The binder covers a surface where helix meets strand on a DUF6894 domain-containing protein from Bradyrhizobium. The patch mixes nonpolar side chains with glutamines, histidines and charged residues, many of them acidic.

Target sequence: MRRYFFDQREGDEMIPDEQGIDLVSLEAMQHEATLALAHLAKDEVRRCTIDAPARRLAINVRDEGGPVLRATFTFEIRRFQ

Starting binder, a nanobody: QVQLVESGGGLVQAGDSLRLACAASGITFSKKYMGWFRQAPGKEREYIARISRSGLDTYYADSVKGRYTISRDNAKNTAYLQMNSLKPEDTANYYCAAFNLVLPEEYLEQAAYWGQGTQVTVSS

The two are predicted to dock like this:
Amino acid sequence: MRRYFFDQREGDEMIPDEQGIDLVSLEAMQHEATLALAHLAKDEVRRCTIDAPARRLAINVRDEGGPVLRATFTFEIRRFQ
Amino acid sequence: QVQLVESGGGLVQAGDSLRLACAASGITFSKKYMGWFRQAPGKEREYIARISRSGLDTYYADSVKGRYTISRDNAKNTAYLQMNSLKPEDTANYYCAAFNLVLPEEYLEQAAYWGQGTQVTVSS
Repeated sequence: MRRYFFDQREGDEMIPDEQGIDLVSLEAMQHEATLALAHLAKDEVRRCTIDAPARRLAINVRDEGGPVLRATFTFEIRRFQ
Repeated sequence: QVQLVESGGGLVQAGDSLRLACAASGITFSKKYMGWFRQAPGKEREYIARISRSGLDTYYADSVKGRYTISRDNAKNTAYLQMNSLKPEDTANYYCAAFNLVLPEEYLEQAAYWGQGTQVTVSS
């Protein structure tokens, strides 16, 4: 097992993960990062209005050696008329 | 300092209802996923329910299906567990927990913060 820390970015707001999670593999860590990003996106979609500025979301993963992985998502709804 | 404080436990009879509350301080409550767990004497702690940050998504263990409802009030920094149709086998110490992520069931014991527990005893 290795301990990973999943920092969350929601636009300009950064929410550090001070606790971390012990995961059994790199594949498990990648899965949790993408799942966490999907949940952030779900919350943002529910609050987003048409023509609101694009929202940048990210999960930044760290371990004992420093940054490991970054997963990002940009969400925007824009009317064409 | 982070604190999660459960309340609302007690002694009830089979068929009764109880509502547990979990008051949070020292965290940004609206940014945490909340969950409830229980531990019966001599057993491992058991996951029972989770709720999303917005409160719109809820998840339940099969053991409490249809009888328990998790909810939250972000203005009051409080999560709730409504327990209906209680059975003697629901007797346990009940814990709330806060999570930074939505975790698979095999990792749920790695919650970021835990409450101290509130006892629920259901007599036959």

Residues are numbered sequentially along each chain, not by an antibody scheme. Every structure and change in binding described here is computed, and none has been measured.

At the start, the binder's CDR1 and CDR2 loops supply salt bridges: K31 to target E10 and E13, R53 to target E10 and D43, and D57 to target K42 and R46. CDR3 lies across the target's F6, Q19, I21 and their neighbours. Each trial edits the running best, which is initially this design.

## Trial 1: positions 101 and 107

Is the variant with L101→I and Y107→F a stronger or weaker binder than the running best? Neither: it is predicted to be about on par. Binder residue 101 stays against target F6 but trades I21 for A36, while F107 rests on target L23 as the tyrosine does. The tyrosine's hydroxyl seems dispensable here. Neither edit is kept.

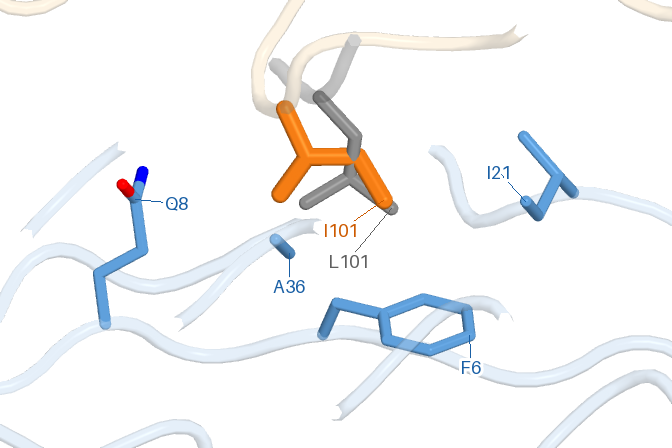
L101→I near target F6, Q8, I21 and A36, with the old side chain gray, the new one orange and target residues blue. In every panel, a dashed line is a polar contact in that particular model; the text goes by what most predictions agree on, which may be fewer bonds.

## Trial 2: positions 101 and 102

Do L101→V and V102→I make the binder less effective? No, it is predicted to be more effective, and this becomes the running best. The shorter V101 leaves target F6 and I21 for Q8 and A36. The longer I102 keeps target H39 and also reaches L35. Elsewhere, binder R53 is no longer near the like charge of target R47, and binder P104 loses target E32. Moving a carbon between neighbours may improve the loop's fit, but neither edit can be credited alone.

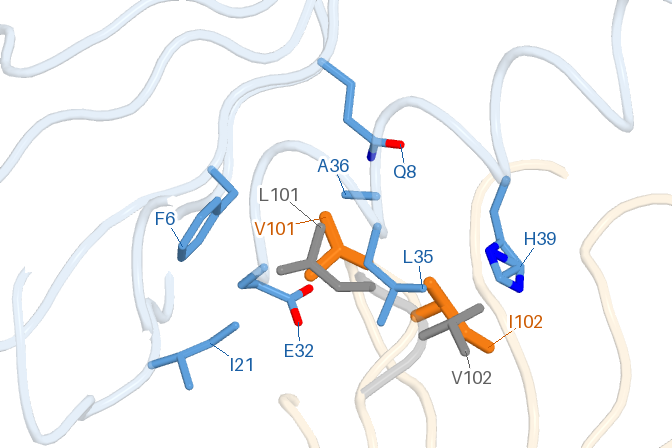
L101→V and V102→I with target F6, Q8, I21, L35, A36 and H39.

## Trial 3: positions 53 and 103

Take R53→T with L103→D: better binder, worse binder, or equivalent? Far worse, by prediction, and both are dropped. T53 offers a hydrogen bond to target D43 in place of arginine's salt bridges to E10 and D43. Binder residue 103 leaves target I21 for H39, and the whole binder shifts. Removing a positive charge beside acids and putting a carboxylate in a nonpolar site could each hurt, and new bonds from binder S52 and S54 to D43 do not compensate.

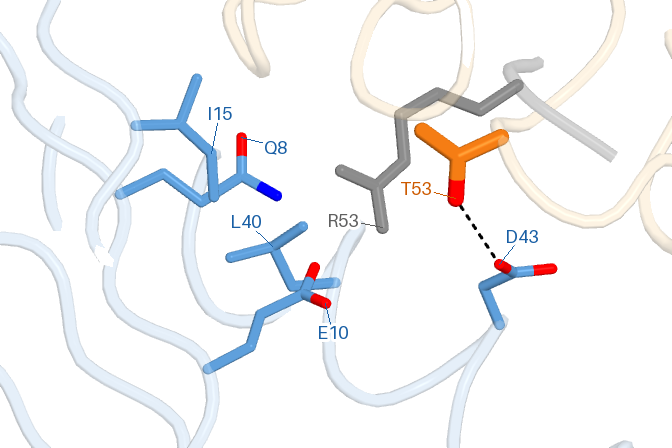
R53→T with target Q8, E10, L40 and D43.

## Trial 4: positions 99 and 104

What are F99→W and P104→S likely to do to binding? They are predicted to enhance it, and both join the running best. Proline leans on target L35, whereas S104 hydrogen-bonds to target E32 through both backbone and side chain. Unlike proline, serine has a backbone NH to donate. Binder S52 and R53 also gain bonds to target D43, and R53 to Q8, while binder I102 loses L35. Neither residue at 99 holds a lasting contact with the target, so any contribution there is presumably indirect.

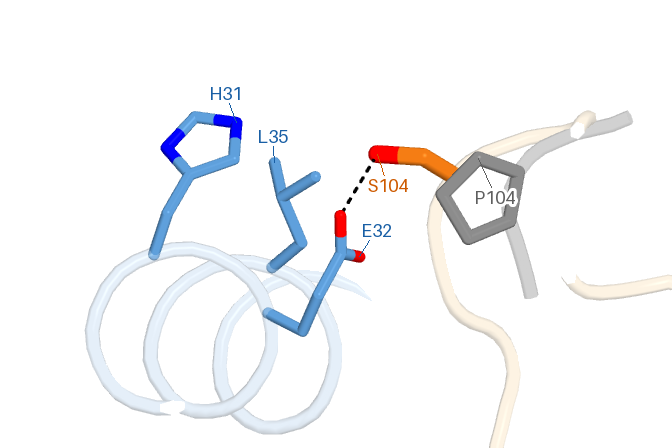
P104→S beside target H31, E32 and L35.

## Trial 5: positions 54 and 107

Do S54→N and Y107→V give a stronger or weaker binder? Weaker, the prediction says, so neither stays. S54 bonds to target D43 through backbone and hydroxyl, but asparagine only grazes it. Y107 spans target I21, L23 and E32, whereas valine reaches I21 alone. Either loss could account for the decline.

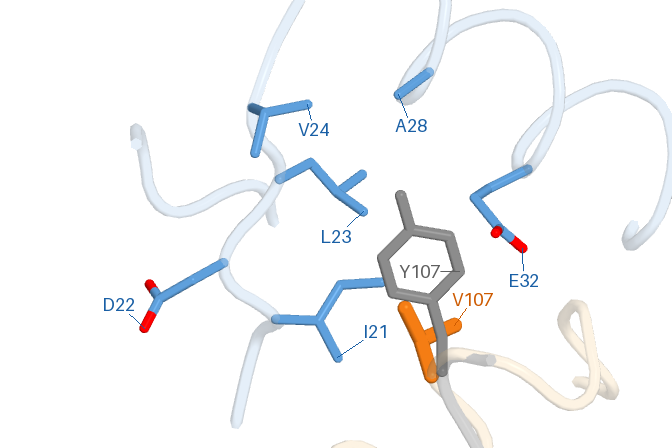
Y107→V near target I21, L23 and E32.

## Trial 6: positions 53 and 57

Do R53→Y and D57→Y render the binder less effective? Yes, it is modelled as less effective, and the running best stands. Y53 preserves hydrogen bonds to target Q8 and D43 and adds contact with L40, while Y57 lies against target K42, D43 and R46. But the salt bridges to E10 and K42 disappear, and CDR3 loses contacts with Q8 and F6. Added aromatic surface seems a poor exchange for these.

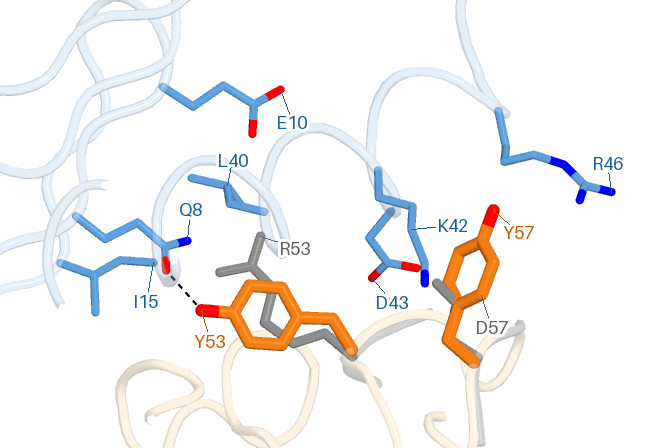
R53→Y and D57→Y among target Q8, E10, L40, K42, D43 and R46.

## Trial 7: positions 33 and 57

With Y33→T and D57→S, is the binder better, worse or equivalent? It is computed to be worse and is set aside. Y33 only brushes target H39 and L40, and threonine makes no lasting contact. S57 gives up the salt bridge to target K42, the most visible loss, although it also removes a negative charge from beside target D43.

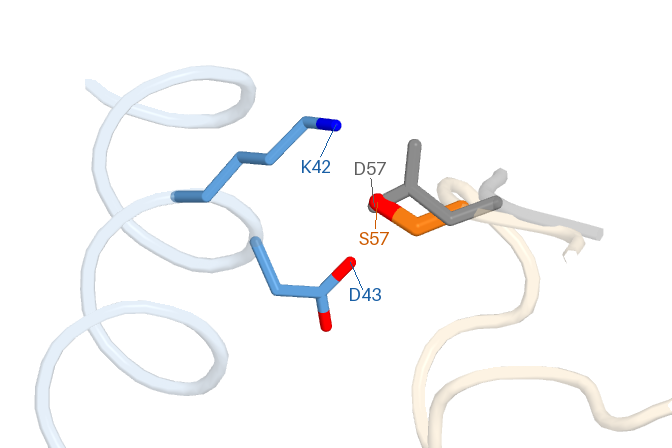
D57→S beside target K42 and D43.

## Trial 8: positions 31 and 53

What should we expect of K31→R and R53→S? A large fall in predicted binding, so neither is kept. R31 reproduces lysine's salt bridges to target E10 and E13 and its contact with I15. S53 bonds to target D43 but no longer reaches Q8 or E10, and binder L103 and Y107 lose some packing. The contacts point toward position 53, though the pairing cannot prove it.

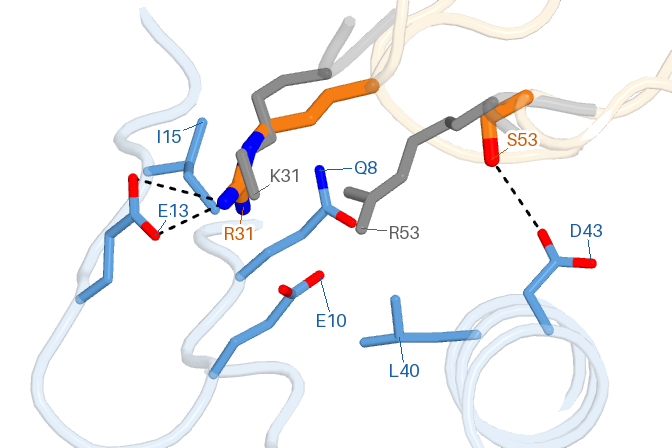
K31→R and R53→S with target Q8, E10, E13, I15 and D43.

## Trial 9: positions 56 and 101

Is the variant with L56→G and V101→A stronger or weaker than the running best? It is predicted to be weaker and is discarded. L56 lies along target R46, and in the running best V101 fits among target F6, Q8 and A36. Glycine and alanine scarcely reach these partners, and binder residues 52 to 54 lose bonds to target D43. One or both sites probably need the missing bulk.

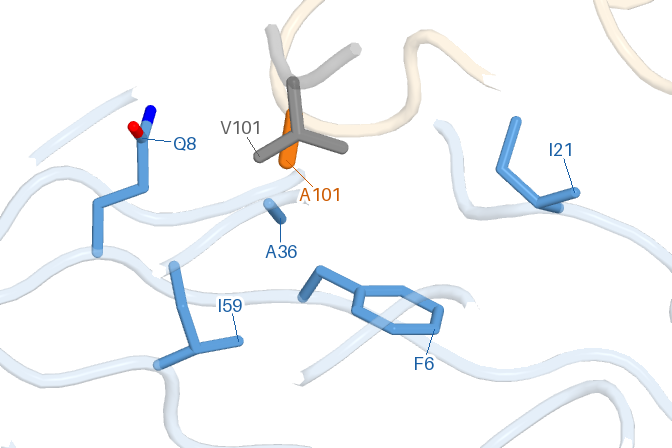
V101→A among target F6, Q8, I21, A36 and I59.

## Trial 10: positions 104 and 113

Do S104→G and Y113→F make the binder less effective? No, it is modelled as about equally effective, and the running best is unchanged. Both hydroxyl bonds go, yet G104 retains the backbone bond to target E32 and F113 still covers target Q19. This suggests that the backbone at 104 matters more than its side chain, and that the hydroxyl at 113 adds little.

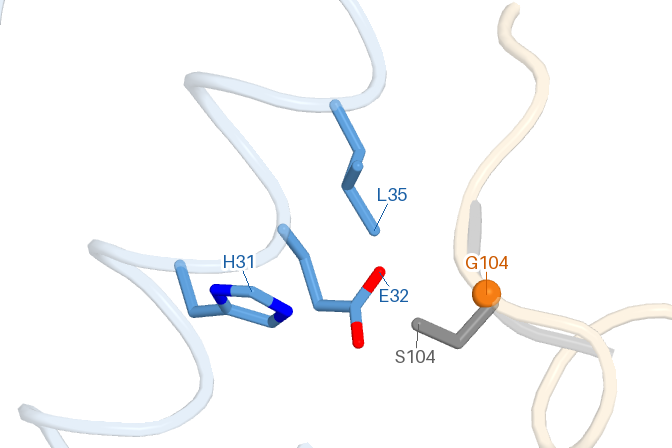
S104→G beside target H31, E32 and L35.

## Trial 11: positions 50 and 100

Consider R50→Y with N100→R: better, worse or equivalent? Predicted binding is worse, and both are dropped. Either residue at 50 merely skims target H39. N100, however, bonds to target D17 and Q19, and to Q8 through its backbone, and arginine keeps none of these bonds. A positive charge near D17 sounds attractive, but the long side chain apparently fits poorly.

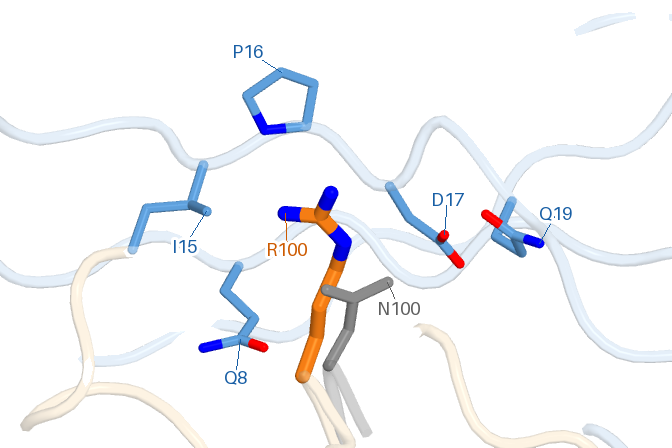
N100→R near target Q8, I15, P16, D17 and Q19.

## Trial 12: positions 56 and 107

How are L56→E and Y107→T likely to affect binding? They are expected to diminish it greatly, and neither is kept. E56 stays against target R46 and adds a salt bridge to it, but binder residues 52 to 54 lose bonds to target D43. T107 holds target I21 while losing L23 and E32. The new salt bridge does not appear to repay these losses.

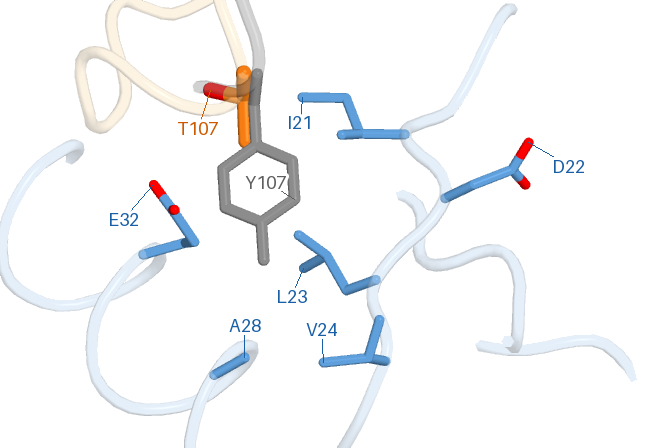
Y107→T near target I21, L23 and E32.

## Trial 13: positions 104 and 107

Do S104→G and Y107→W make a stronger or weaker binder? Weaker, as computed, so the running best holds. G104 again keeps its backbone bond, and W107 covers target I21 and L23 and bonds to E32. Farther off, binder N100 loses its bonds to target Q8 and D17, and binder R53 its bond to Q8. Since G104 is tolerated in trial 10, the bulkier ring is the likelier cause, perhaps by displacing the loop.

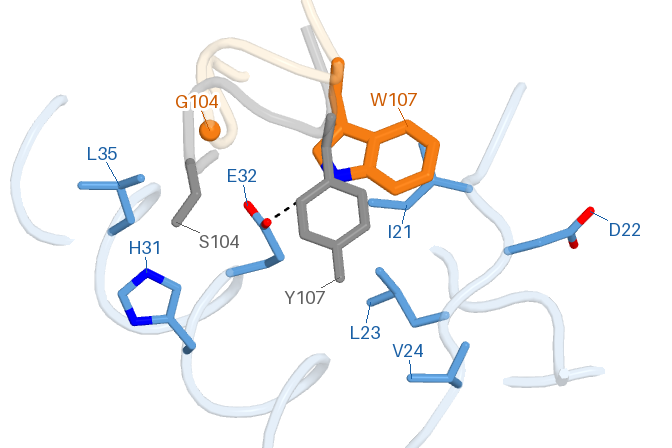
Y107→W and S104→G with target I21, L23, H31, E32 and L35.

## Trial 14: positions 100 and 112

Do N100→D and A112→D leave the binder less effective? Yes, far less by prediction, and both are rejected. D100 keeps the backbone bond to target Q8 but loses the bonds to D17 and Q19. D112 still touches Q19. Both new carboxylates sit near target D17, making charge repulsion a plausible explanation.

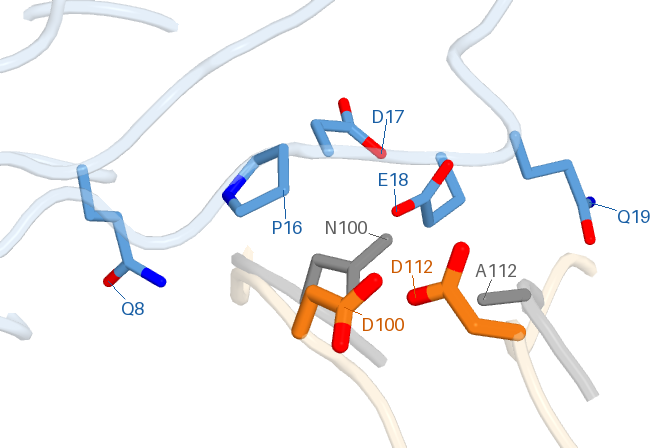
N100→D and A112→D around target Q8, D17 and Q19.

## Trial 15: positions 102 and 111

How does I102→V with A111→R compare: better, worse or equivalent? About equivalent in predicted binding, so neither is adopted. V102 stays on target H39 and adds a backbone bond to it. Where A111 has no lasting contact, arginine forms a salt bridge with target D17, bonds to Q19 and G20, and touches I21. Meanwhile binder R53 loses bonds to target Q8 and D43, and binder N100 to D17, so gains and losses may cancel.

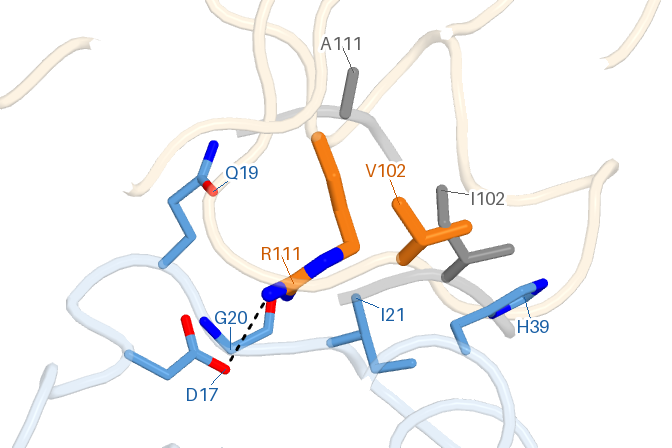
I102→V and A111→R with target D17, Q19, G20, I21 and H39.

## Trial 16: positions 33 and 53

What are Y33→W and R53→S likely to do? They lower predicted binding and are not carried forward. W33 settles against target H39, which tyrosine only brushes. S53, though, loses arginine's links to target Q8 and E10 and hardly meets D43, while binder S52 and S54 lose bonds to D43 too. The milder fall than in trial 8 may reflect the different partner edit.

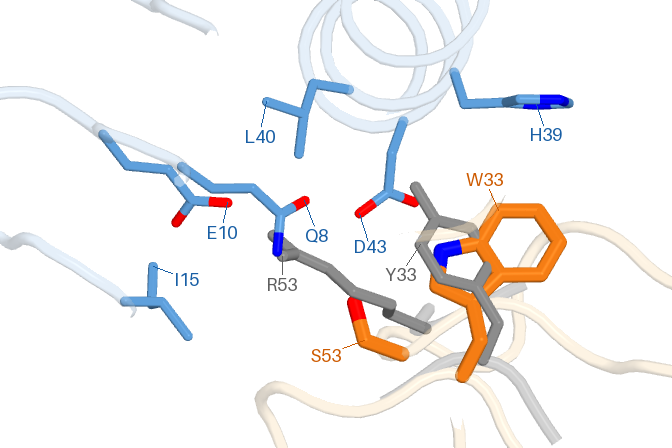
R53→S and Y33→W with target Q8, E10, H39, L40 and D43.

## Trial 17: positions 54 and 107

Is the variant with S54→G and Y107→F stronger or weaker? It is predicted to bind more weakly, and the running best stays. F107 preserves the contacts with target I21, L23 and E32. G54 loses serine's bonds to target D43, and binder R53 and N100 lose theirs to target Q8. With phenylalanine tolerated in trial 1, albeit in an earlier design, suspicion falls on the glycine.

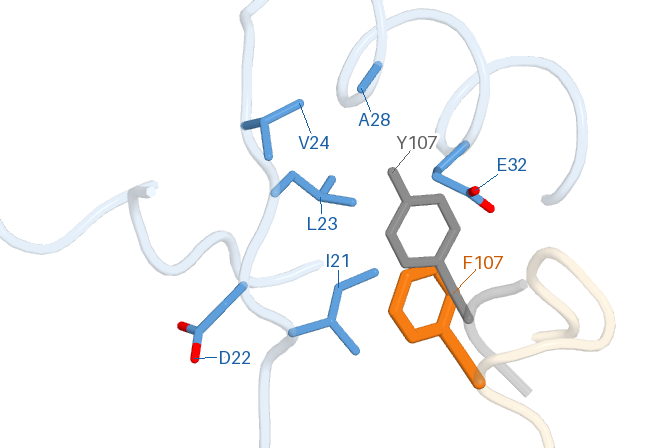
Y107→F near target I21, L23 and E32.

## What the target asks of a binder

The best design overall comes from trial 4. It carries L101→V, V102→I, F99→W and P104→S, and is predicted to bind far better than the start, with a confidently modelled interface.

Final sequence: QVQLVESGGGLVQAGDSLRLACAASGITFSKKYMGWFRQAPGKEREYIARISRSGLDTYYADSVKGRYTISRDNAKNTAYLQMNSLKPEDTANYYCAAWNVILSEEYLEQAAYWGQGTQVTVSS

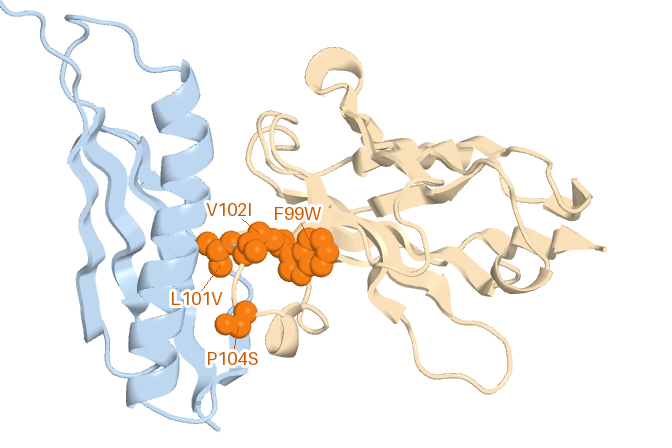
The final complex, with the target pale blue, the binder pale orange and the side chains that differ from the start as orange spheres.

Because edits come in pairs, the lessons for single positions are inferences. Facing the target's E10, E13 and Q8, the predictions favor long, positive side chains at binder positions 31 and 53, and every variant lacking R53 fares worse. They also favor serines at 52 and 54 to bond with target D43, leucine at 56 against target R46, and aspartate at 57 to pair with target K42.

In CDR3, the predictions favor a neutral asparagine at 100 for target Q8, D17 and Q19, then branched nonpolar residues at 101 to 103 over target F6, I21, A36 and H39. Position 104 appears to need a backbone free to bond with target E32, and 107 a single aromatic ring spanning target I21, L23 and E32. Binder Q110, A112 and Y113 complete the interface along target Q19, I21 and D22.

The predictions argue against acidic side chains near target D17 or at binder position 103, against trimming 54, 56 or 101 to glycine or alanine, and against a much smaller or larger residue at 107. They give little reward to a new contact that comes at the cost of the existing hydrogen bonds around target Q8, D17 and D43.